Mutating a nanobody against a Nocardia sigma-70-like protein

The target is a sigma-70-like protein from Nocardia, possibly a single domain of it: MIYESNRSITSSITFEWADCLPGREEPAWELSWRPEPLLTREQARAAMELTEWCSGGAEPGKRAEEIAAELGTTVQHVMAVLHQRMLERGRP

The starting binder is a nanobody (VHH) of 124 residues: QVQLVESGGGLVQAGGSLRLSCAASRRISSPHIMAWFRQAPGKEREFVAKIRWDDGSTTYGDSVKGRFTISRDNAEYLVYLQMDSLKPEDTAVYYCAAMRGGLPGIEAYEYEYWGQGTQVTVSS

Structure prediction before any mutation:
């Protein structure tokens, strides 16, 4: 499930997030796994939906592929990036 | 970028007390959780305590309930761990950690920001 506030978008199933940088006109949203380019709120919300699909092990559908293409990437690449970030997390 | 710095570790006799502090270099977006983890030699990293920054709610690991208290300063980005009734098995490197909300905040992989750790040694 996605949780959205005025300044952040977070998830109940992944540690990845999107955050609105203060003092900027849109695009102003940063993704935790890809800080640039900045996104509009709508793009950041869509990117977080993609992030959840790629983190949850469910097969991504046509919408996930469309979002990935709009971000200039692929579902397969996003899954690989998120998997690597999971492996690297939790170390002091 | 957030940088976390722990302080207050040291050597203490069993039954004694210590207070650890953690300072963050900048405000973490709301919602956020800050926590303490610890790691003894040869063991896996263990959850100690967490506090949600926005509402102040706290959660403790079973091994420290009733002895340890996590708290924060009214000034944002300062977190404390009051450790009372210390035992030799509390000996470990203690790490401060921070994350965005959403996940429960009890597993180490959920935390993005970590300090370098402070040593606590409890002698018998």
């Amino acid at each position: 499930m996605i949780y959205e506030s005025n300044r952040s978008i977070t998830s109940s199933i992944t540690f990845e997030w999107a955050d609105c940088l203060p003092g900027r006109e849109e695009p102003a949203w940063e993704l935790s796994w890809r800080p640039e380019p900045l996104l509009t709120r709508e793009q950041a919300r869509a990117a977080m939906e993609l992030t959840e699909w790629c983190s949850g092990g469910a097969e991504p559908g046509k919408r996930a592929e469309e979002i990935a293409a709009e971000l200039g990437t692929t579902v397969q690449h996003v899954m690989a990036v998120l998997h690597q970030r999971m492996l690297e997390r939790g170390r002091p | 970028q957030v940088q976390l710095v722990e302080s207050g570790g040291g050597l203490v006799q069993a039954g004694g007390s210590l207070r650890l502090s953690c300072a963050a270099s900048r405000r973490i977006s709301s919602p956020h959780i800050m926590a303490w983890f610890r790691q003894a030699p040869g063991k896996e990293r263990e959850f100690v305590a967490k506090i949600r920054w926005d509402d102040g709610s706290t959660t403790y690991g079973d091994s420290v309930k009733g002895r340890f208290t996590i708290s924060r300063d009214n000034a944002e980005y300062l977190v404390y761990l009051q450790m009372d009734s210390l035992k030799p098995e509390d000996t470990a490197v203690y790490y401060c950690a921070a994350m965005r909300g959403g996940l429960p905040g009890i597993e180490a992989y959920e935390y993005e920001y970590w300090g370098q750790g402070t040593q606590v040694t409890v002698s018998s």

The site combines a target loop containing Ile13, Thr14, Phe15 and Trp17, strand residues such as Thr10 and Asp19, and the target's C-terminal end around the helix residue Arg89. The starting nanobody meets it mainly through CDR3, its third binding loop. Binder Arg100 lies against target Trp17 and forms a salt bridge with target Asp19, while binder Leu103 rests on target residues 13 to 15. Binder Tyr109 contacts target Phe15 and Arg89, and binder Glu112 hydrogen-bonds to target Trp17.

All structures and binding outcomes here are computed predictions, not measurements. Residues are numbered sequentially along each chain, not by an antibody scheme. Mutations are always in the binder, and each mutant is made from and compared with the parent, the best design so far.

What happens when the starting design receives Ser29→Arg in CDR1 and Gly101→Glu, Ala108→Val and Tyr109→Phe in CDR3?

Result: Predicted affinity is much higher, and this mutant becomes the parent. Ser29 only grazes target Asp19, whereas the longer Arg29 lies against target Arg7 and Pro22. Glu101 turns a faint contact with target Thr10 into a backbone hydrogen bond. Phe109 keeps its hold on target Phe15 and Arg89 but loses Met86, and position 108 has no steady contact either way. Binder Glu112 also settles against target Trp17. The added contacts plausibly explain the gain, though no single mutation can be credited.

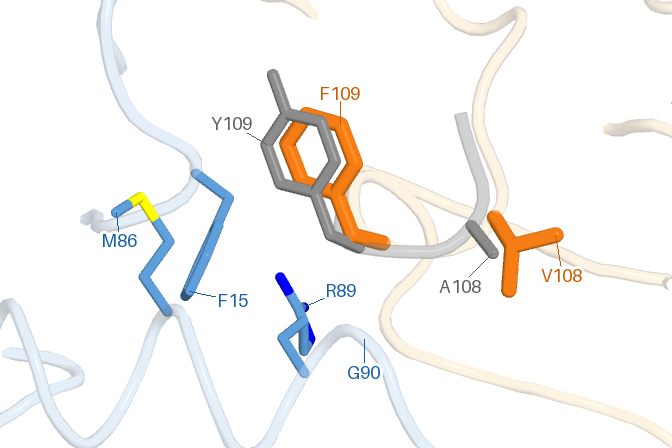
Tyr109→Phe and Ala108→Val near target Phe15, Met86 and Arg89, with old side chains gray, new ones orange and target residues blue. Throughout, dashed lines are the polar contacts of just the one model drawn; the text follows the consensus of the predictions, so the two can differ.

How does this parent respond to Arg29→Asp with Leu103→Phe?

Result: The pair is expected to hurt binding greatly, and the parent stays. The mutant cannot be placed reliably on the target, so its contacts are unknown. A short, acidic aspartate may not reach target Arg7 and Pro22 as arginine does, and a rigid ring may fit target residues 13 to 15 less well than leucine.

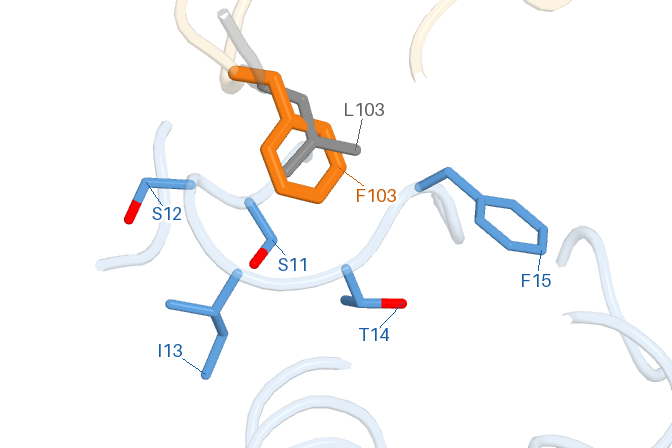
Leu103→Phe beside target Ile13, Thr14 and Phe15.

What do Ser30→Leu in CDR1 and Glu112→Tyr in CDR3 do?

Result: They are predicted to diminish binding sharply and are dropped. No dependable complex emerges. In the parent, Ser30 only brushes target Ser8, while Glu112 both touches and hydrogen-bonds to target Trp17. Replacing that carboxylate with a bulky ring may be the greater disturbance.

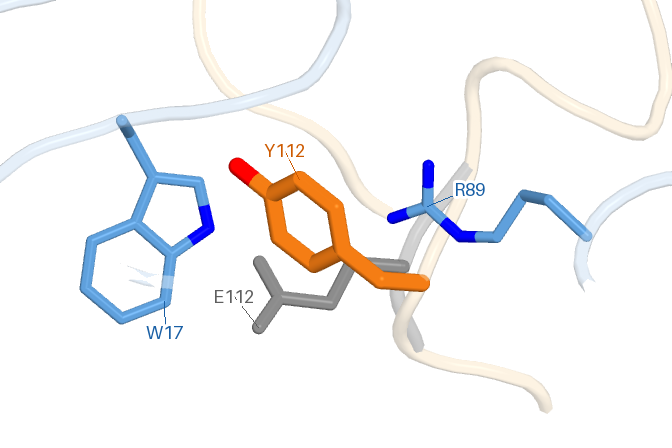
Glu112→Tyr near target Trp17 and Arg89, overlaid on the parent's pose.

What follows from combining Ser30→Tyr, Glu101→Gly, Leu103→His and Tyr111→Phe?

Result: Predicted affinity is far lower, so the parent is kept. The binding mode is uncertain. Glycine could loosen the backbone that bonds to target Thr10, and histidine brings polarity where leucine meets target Ile13 and Phe15. Binder Ser30 and Tyr111 have little contact to lose.

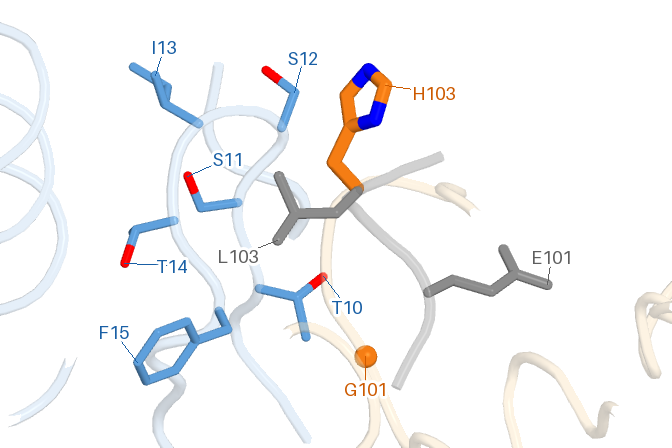
Leu103→His and Glu101→Gly along target Thr10 to Phe15, overlaid on the parent's pose.

How do the adjacent CDR3 mutations Gly102→Val and Leu103→Phe fare?

Result: They are expected to reduce affinity severely, and neither is kept. The mutant finds no convincing position. Gly102 skims target Tyr3, Ser11 and Ser12 in the parent, and because glycine allows backbone shapes that valine resists, the loop may be distorted just where it must also accommodate a larger residue at 103.

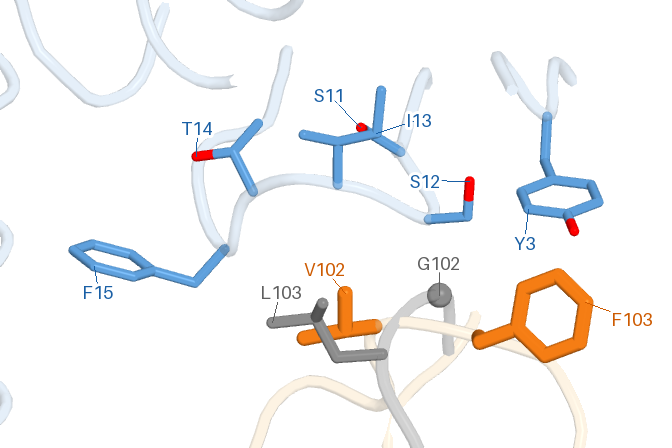
Gly102→Val and Leu103→Phe with target Tyr3 and Ser11 to Phe15.

What is the effect of Arg29→Lys, Ser30→Gly, Tyr111→Glu and Glu112→Tyr?

Result: This set is predicted to diminish binding greatly and is discarded. With no reliable structure, only the old contacts offer clues. Lysine keeps the charge but lacks arginine's flat guanidinium group, which may matter against target Arg7 and Pro22, and the glutamate that bonds to target Trp17 is again removed.

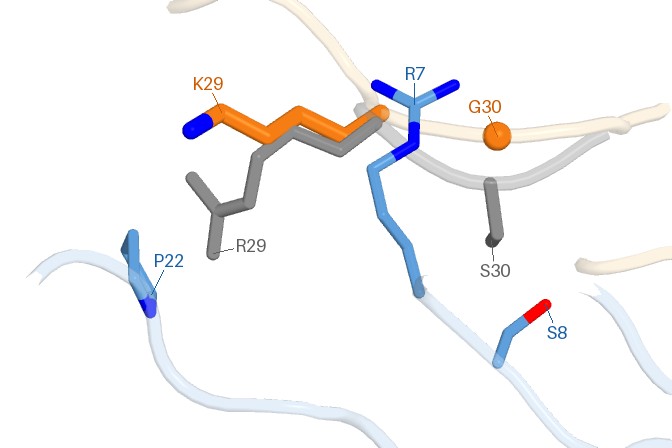
Arg29→Lys and Ser30→Gly near target Arg7, Ser8 and Pro22, overlaid on the parent's pose.

What if His32→Tyr in CDR1 accompanies Leu103→Phe?

Result: Predicted affinity is much lower, and the parent stands. The mutant's placement is unresolved. His32 has no steady target contact, so suspicion falls on losing leucine's fit against target residues 13 to 15. Phe103 has now fared badly with three different partners, which suggests a cause without isolating it.

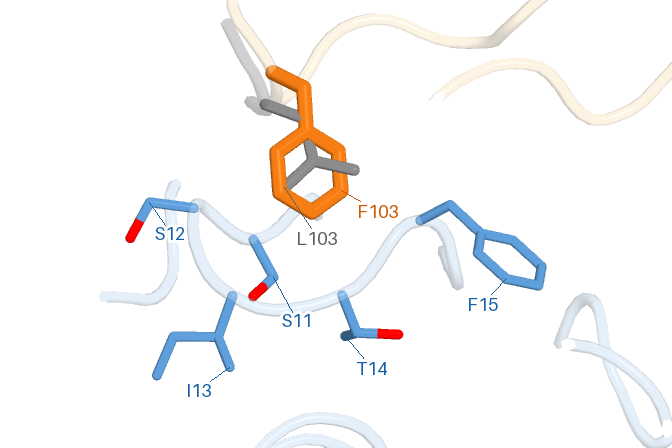
Leu103→Phe with target Ser11 to Phe15.

How does a mutant with Arg29→Ser, Gly102→Lys, Leu103→Tyr and Phe109→Asn compare?

Result: These mutations are expected to hurt badly and are not carried forward. No trustworthy pose is found. Binder Leu103 and Phe109 both lean on target Phe15 in the parent, so enlarging one and making the other small and polar probably disrupts a shared hydrophobic patch. Serine also lacks Arg29's reach toward target Pro22.

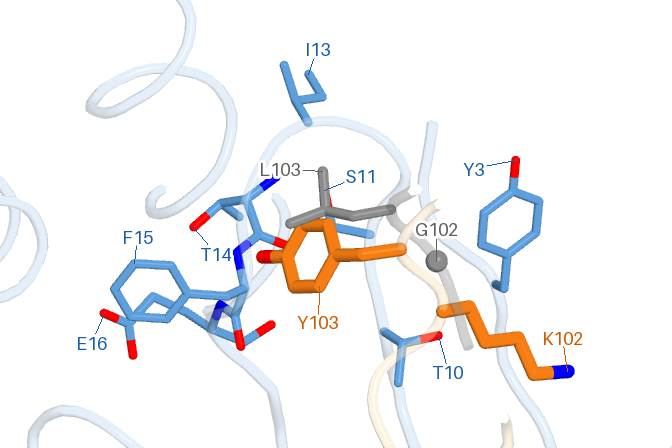
Leu103→Tyr and Gly102→Lys near target Tyr3, Ile13 and Phe15, overlaid on the parent's pose.

What comes of Arg29→Ser, Arg100→Ser, Phe109→Gln and Tyr111→Phe?

Result: The mutant has far lower predicted affinity and is set aside. Its contacts cannot be assigned. Serine at 100 cannot form arginine's salt bridge with target Asp19 and offers target Trp17 little surface, while glutamine at 109 removes the ring beside target Phe15. Either loss could contribute, as could the shorter residue at 29.

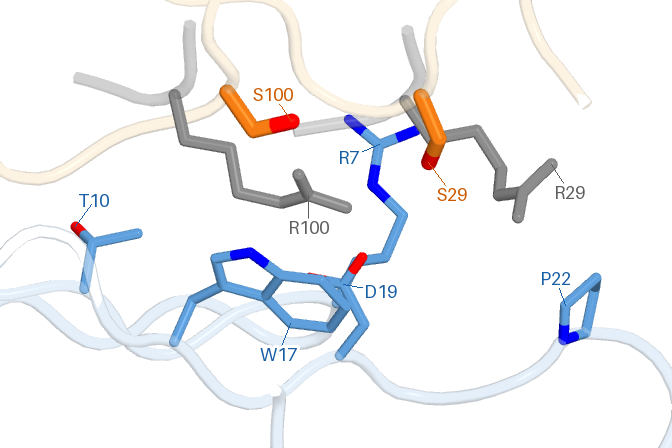
Arg100→Ser and Arg29→Ser near target Arg7, Trp17, Asp19 and Pro22, overlaid on the parent's pose.

What do Gly102→Arg and Tyr111→Thr do within CDR3?

Result: They are expected to reduce affinity greatly, and the parent remains. Where glycine makes only glancing contact, Arg102 hydrogen-bonds to the backbone of target Ser12 and Thr14 and lies against Phe15. Thr111, like tyrosine, merely brushes target Arg89. The pose shifts, bringing binder Arg29, Arg100 and Leu103 against target Leu21, Phe15 and Tyr3, respectively. However, binder Glu101 loses its bond to target Thr10, and Leu103 leaves target Ile13 and Thr14. The new contacts apparently do not repay those they displace.

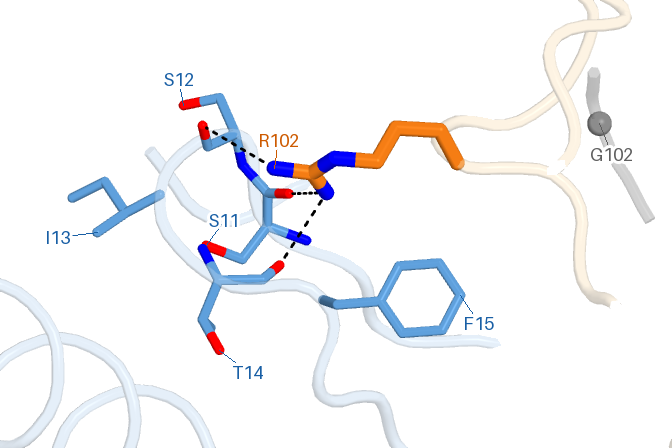
Gly102→Arg beside target Ser12, Thr14 and Phe15, with the parent overlaid on the mutant's pose.

What happens with Ser30→His, Glu101→Gly, Leu103→Ile and Pro104→Tyr?

Result: Together they are predicted to diminish binding steeply, so none is retained. No clear binding mode appears. Pro104 has no steady target contact, but removing its rigid ring while adding a glycine could unsettle the segment facing target Thr10 to Phe15. Isoleucine, which branches closer to the backbone than leucine, may also fit differently.

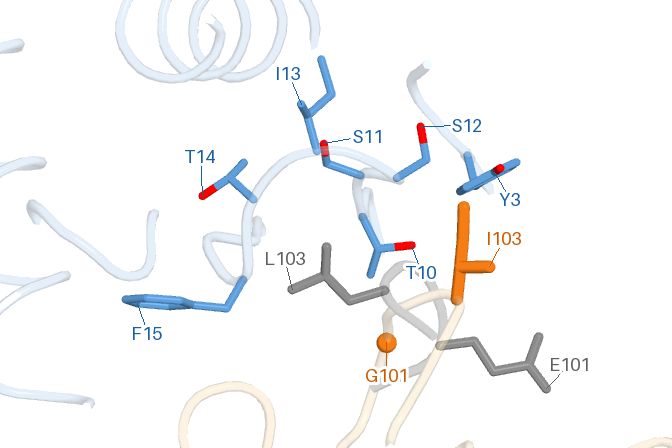
Leu103→Ile and Glu101→Gly near target Thr10, Ile13 and Phe15, overlaid on the parent's pose.

How do Ser30→Tyr and Met34→Trp in CDR1 fare alongside Pro104→Phe and Glu110→Ala in CDR3?

Result: Predicted affinity is much lower, and the parent is unchanged. The mutant has no reliable placement, and the old contacts do not explain why, since these positions touch the target faintly at most. The large aromatic residues might alter the nanobody's own loop shapes.

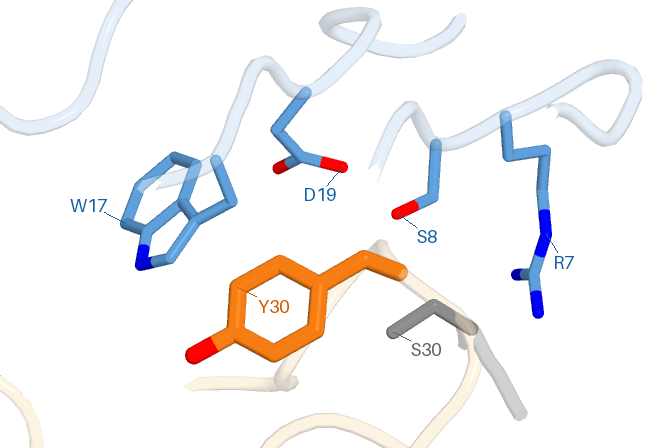
Ser30→Tyr with target Arg7, Ser8, Trp17 and Asp19.

What is the effect of Arg100→His with Phe109→Tyr?

Result: The pair is predicted to boost binding greatly, and this mutant becomes the parent. His100 gives up arginine's salt bridge but nestles against target Thr10, Trp17 and Asp19, hydrogen-bonding to Trp17 and Asp19. A compact ring that can both donate and accept hydrogen bonds seems well suited to this aromatic and polar spot. Tyr109 keeps the contacts with target Phe15 and Arg89 and adds Arg91. Elsewhere, target Arg7 gains a contact with binder Pro31 and a salt bridge with binder Asp54. The two mutations' shares cannot be separated.

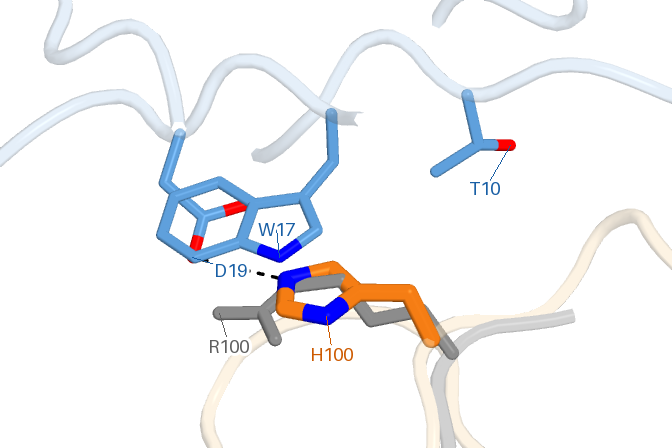
Arg100→His among target Thr10, Trp17 and Asp19.

How does the new parent respond to Tyr109→Val and Tyr113→Asp?

Result: These mutations are expected to hurt severely and are dropped. The complex is too uncertain to read. Valine is probably too short to span target Phe15, Arg89 and Arg91 as tyrosine does, and Asp113 adds a charge where a ring lightly touches target Trp17 in the parent.

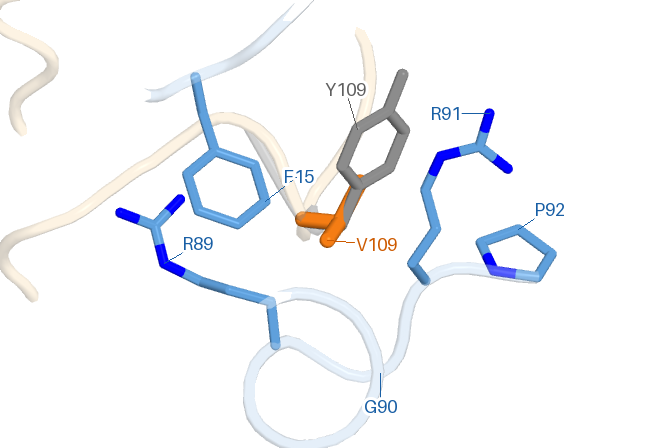
Tyr109→Val near target Phe15, Arg89 and Arg91, overlaid on the parent's pose.

What if Asp54→Leu in CDR2 joins Glu101→Gln, Leu103→Ile and Tyr109→Phe?

Result: The combination is expected to reduce affinity sharply, so the parent stays. No dependable pose results. Leucine cannot replace Asp54's salt bridge with target Arg7, and the changes at 101 and 103 may disturb the fit along target Thr10 to Phe15. Phe109 is a weaker suspect, since the previous parent accommodates it.

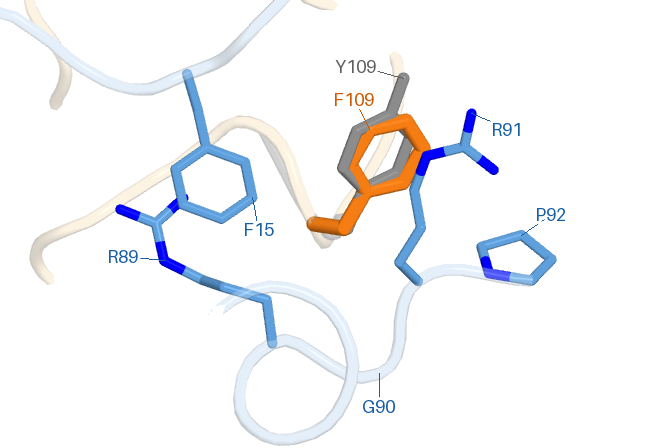
Tyr109→Phe beside target Phe15, Arg89 and Arg91, overlaid on the parent's pose.

What follows from Tyr109→Arg with Glu110→Asp?

Result: Predicted affinity is far lower, and neither mutation is kept. The mutant's position is undetermined. Arginine would put a positive charge where tyrosine lies against target Arg89 and Arg91, so repulsion is plausible. Glu110 only grazes target Phe15 and Arg89 in the parent.

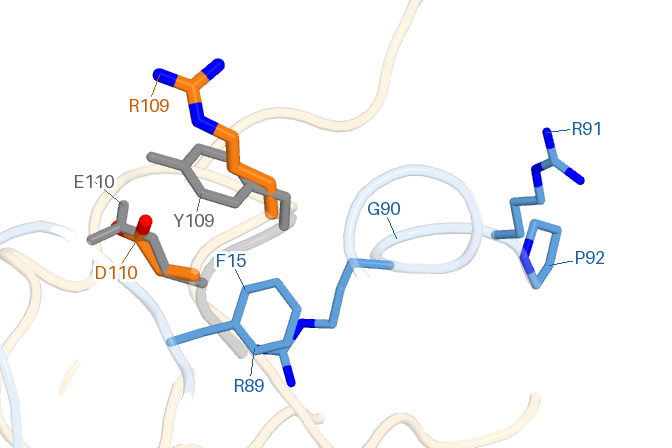
Tyr109→Arg and Glu110→Asp with target Phe15, Arg89 and Arg91.

How does a mutant carrying Glu101→Lys, Gly102→Arg, Glu110→Asn and Tyr113→Phe do?

Result: The set is predicted to diminish binding greatly and is discarded. It yields no credible complex. Long side chains at 101 and 102 may displace the backbone that bonds to target Thr10, and a much more positive CDR3 may be unwelcome at a site bearing arginines.

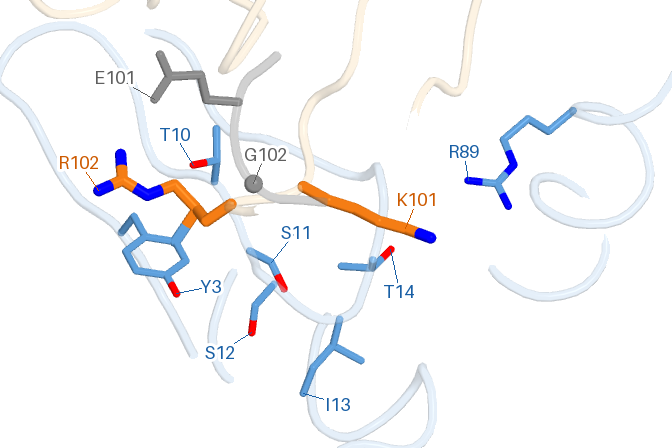
Gly102→Arg and Glu101→Lys near target Tyr3, Thr10 to Thr14 and Arg89.

What do Arg29→Asn and Glu112→Asn do?

Result: They are expected to hurt a great deal, and the parent is retained. Arg29 makes a backbone hydrogen bond to target Arg7 and rests on Pro22, whereas Asn29 only brushes Arg7. Asn112 likewise trades glutamate's bond to target Trp17, and its close fit against Trp17 and Arg89, for faint contacts. Binder His100, though unchanged, loses its hydrogen bonds to target Trp17 and Asp19 and its packing against Asp19. Asparagine may be too short at these positions, and the contacts appear to support one another.

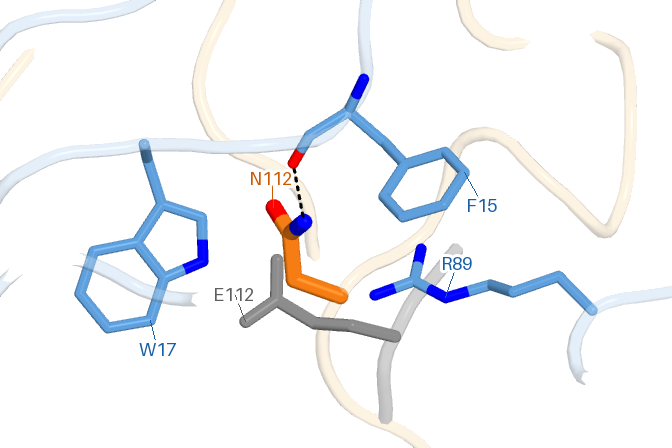
Glu112→Asn with target Phe15, Trp17 and Arg89.

What comes of pairing Leu103→His with Tyr109→Asn?

Result: Predicted affinity is much lower, and the parent stands. The mutant cannot be placed with confidence. Both original residues lie against target Phe15, and their more polar replacements probably cover that hydrophobic ring poorly.

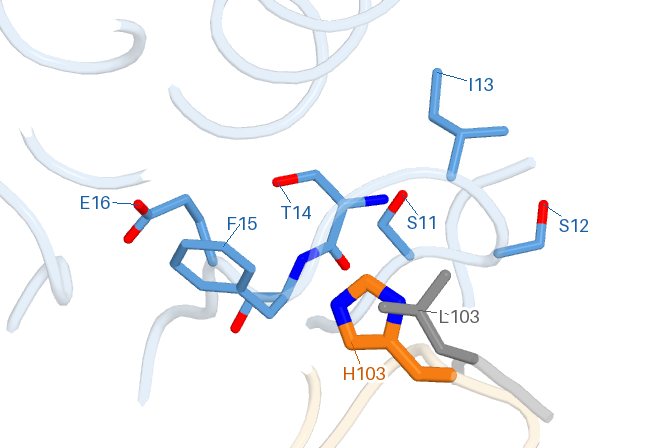
Leu103→His beside target Ile13, Thr14 and Phe15, overlaid on the parent's pose.

The best design overall is the mutant that introduces Arg100→His and Phe109→Tyr: QVQLVESGGGLVQAGGSLRLSCAASRRIRSPHIMAWFRQAPGKEREFVAKIRWDDGSTTYGDSVKGRFTISRDNAEYLVYLQMDSLKPEDTAVYYCAAMHEGLPGIEVYEYEYWGQGTQVTVSS

It differs from the start by Ser29→Arg, Arg100→His, Gly101→Glu and Ala108→Val, with position 109 back at tyrosine. Together these mutations are expected to enhance affinity greatly. The interface is modelled with confidence and also includes a hydrogen bond from binder Ser30 to target Asp19.

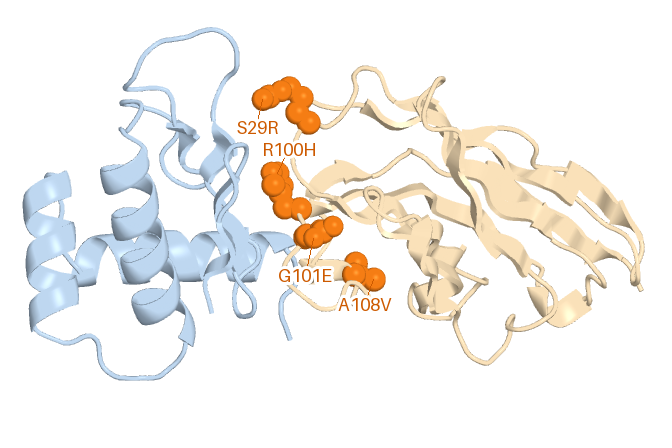
The whole final complex, with the target pale blue, the binder pale orange and side chains that differ from the start as orange spheres.

Because every mutant carries several mutations, preferences at single positions are inferences. In CDR3, the predictions favor leucine at 103 against target Ile13, Thr14 and Phe15, and an aromatic ring at 109 against target Phe15 and Arg89, with tyrosine also reaching Arg91 in the best design. Around target Trp17 and Asp19, they favor side chains that both pack and hydrogen-bond, namely His100 and Glu112. Glu101 and a small, flexible Gly102 appear to keep the binder's backbone beside target Thr10. Outside CDR3, a long Arg29 and an acidic Asp54 engage target Arg7, while Val108 has no evident contact role anywhere.

The predictions disfavor designs that replace Leu103, even with isoleucine, add a side chain at 102, put a non-aromatic residue at 109, or give up Arg29, Asp54 or Glu112. Bulky residues at positions with little contact, such as 30 and 104, also call for caution. Above all, the predictions favor adding contacts while preserving the fit of CDR3 along the target's loop.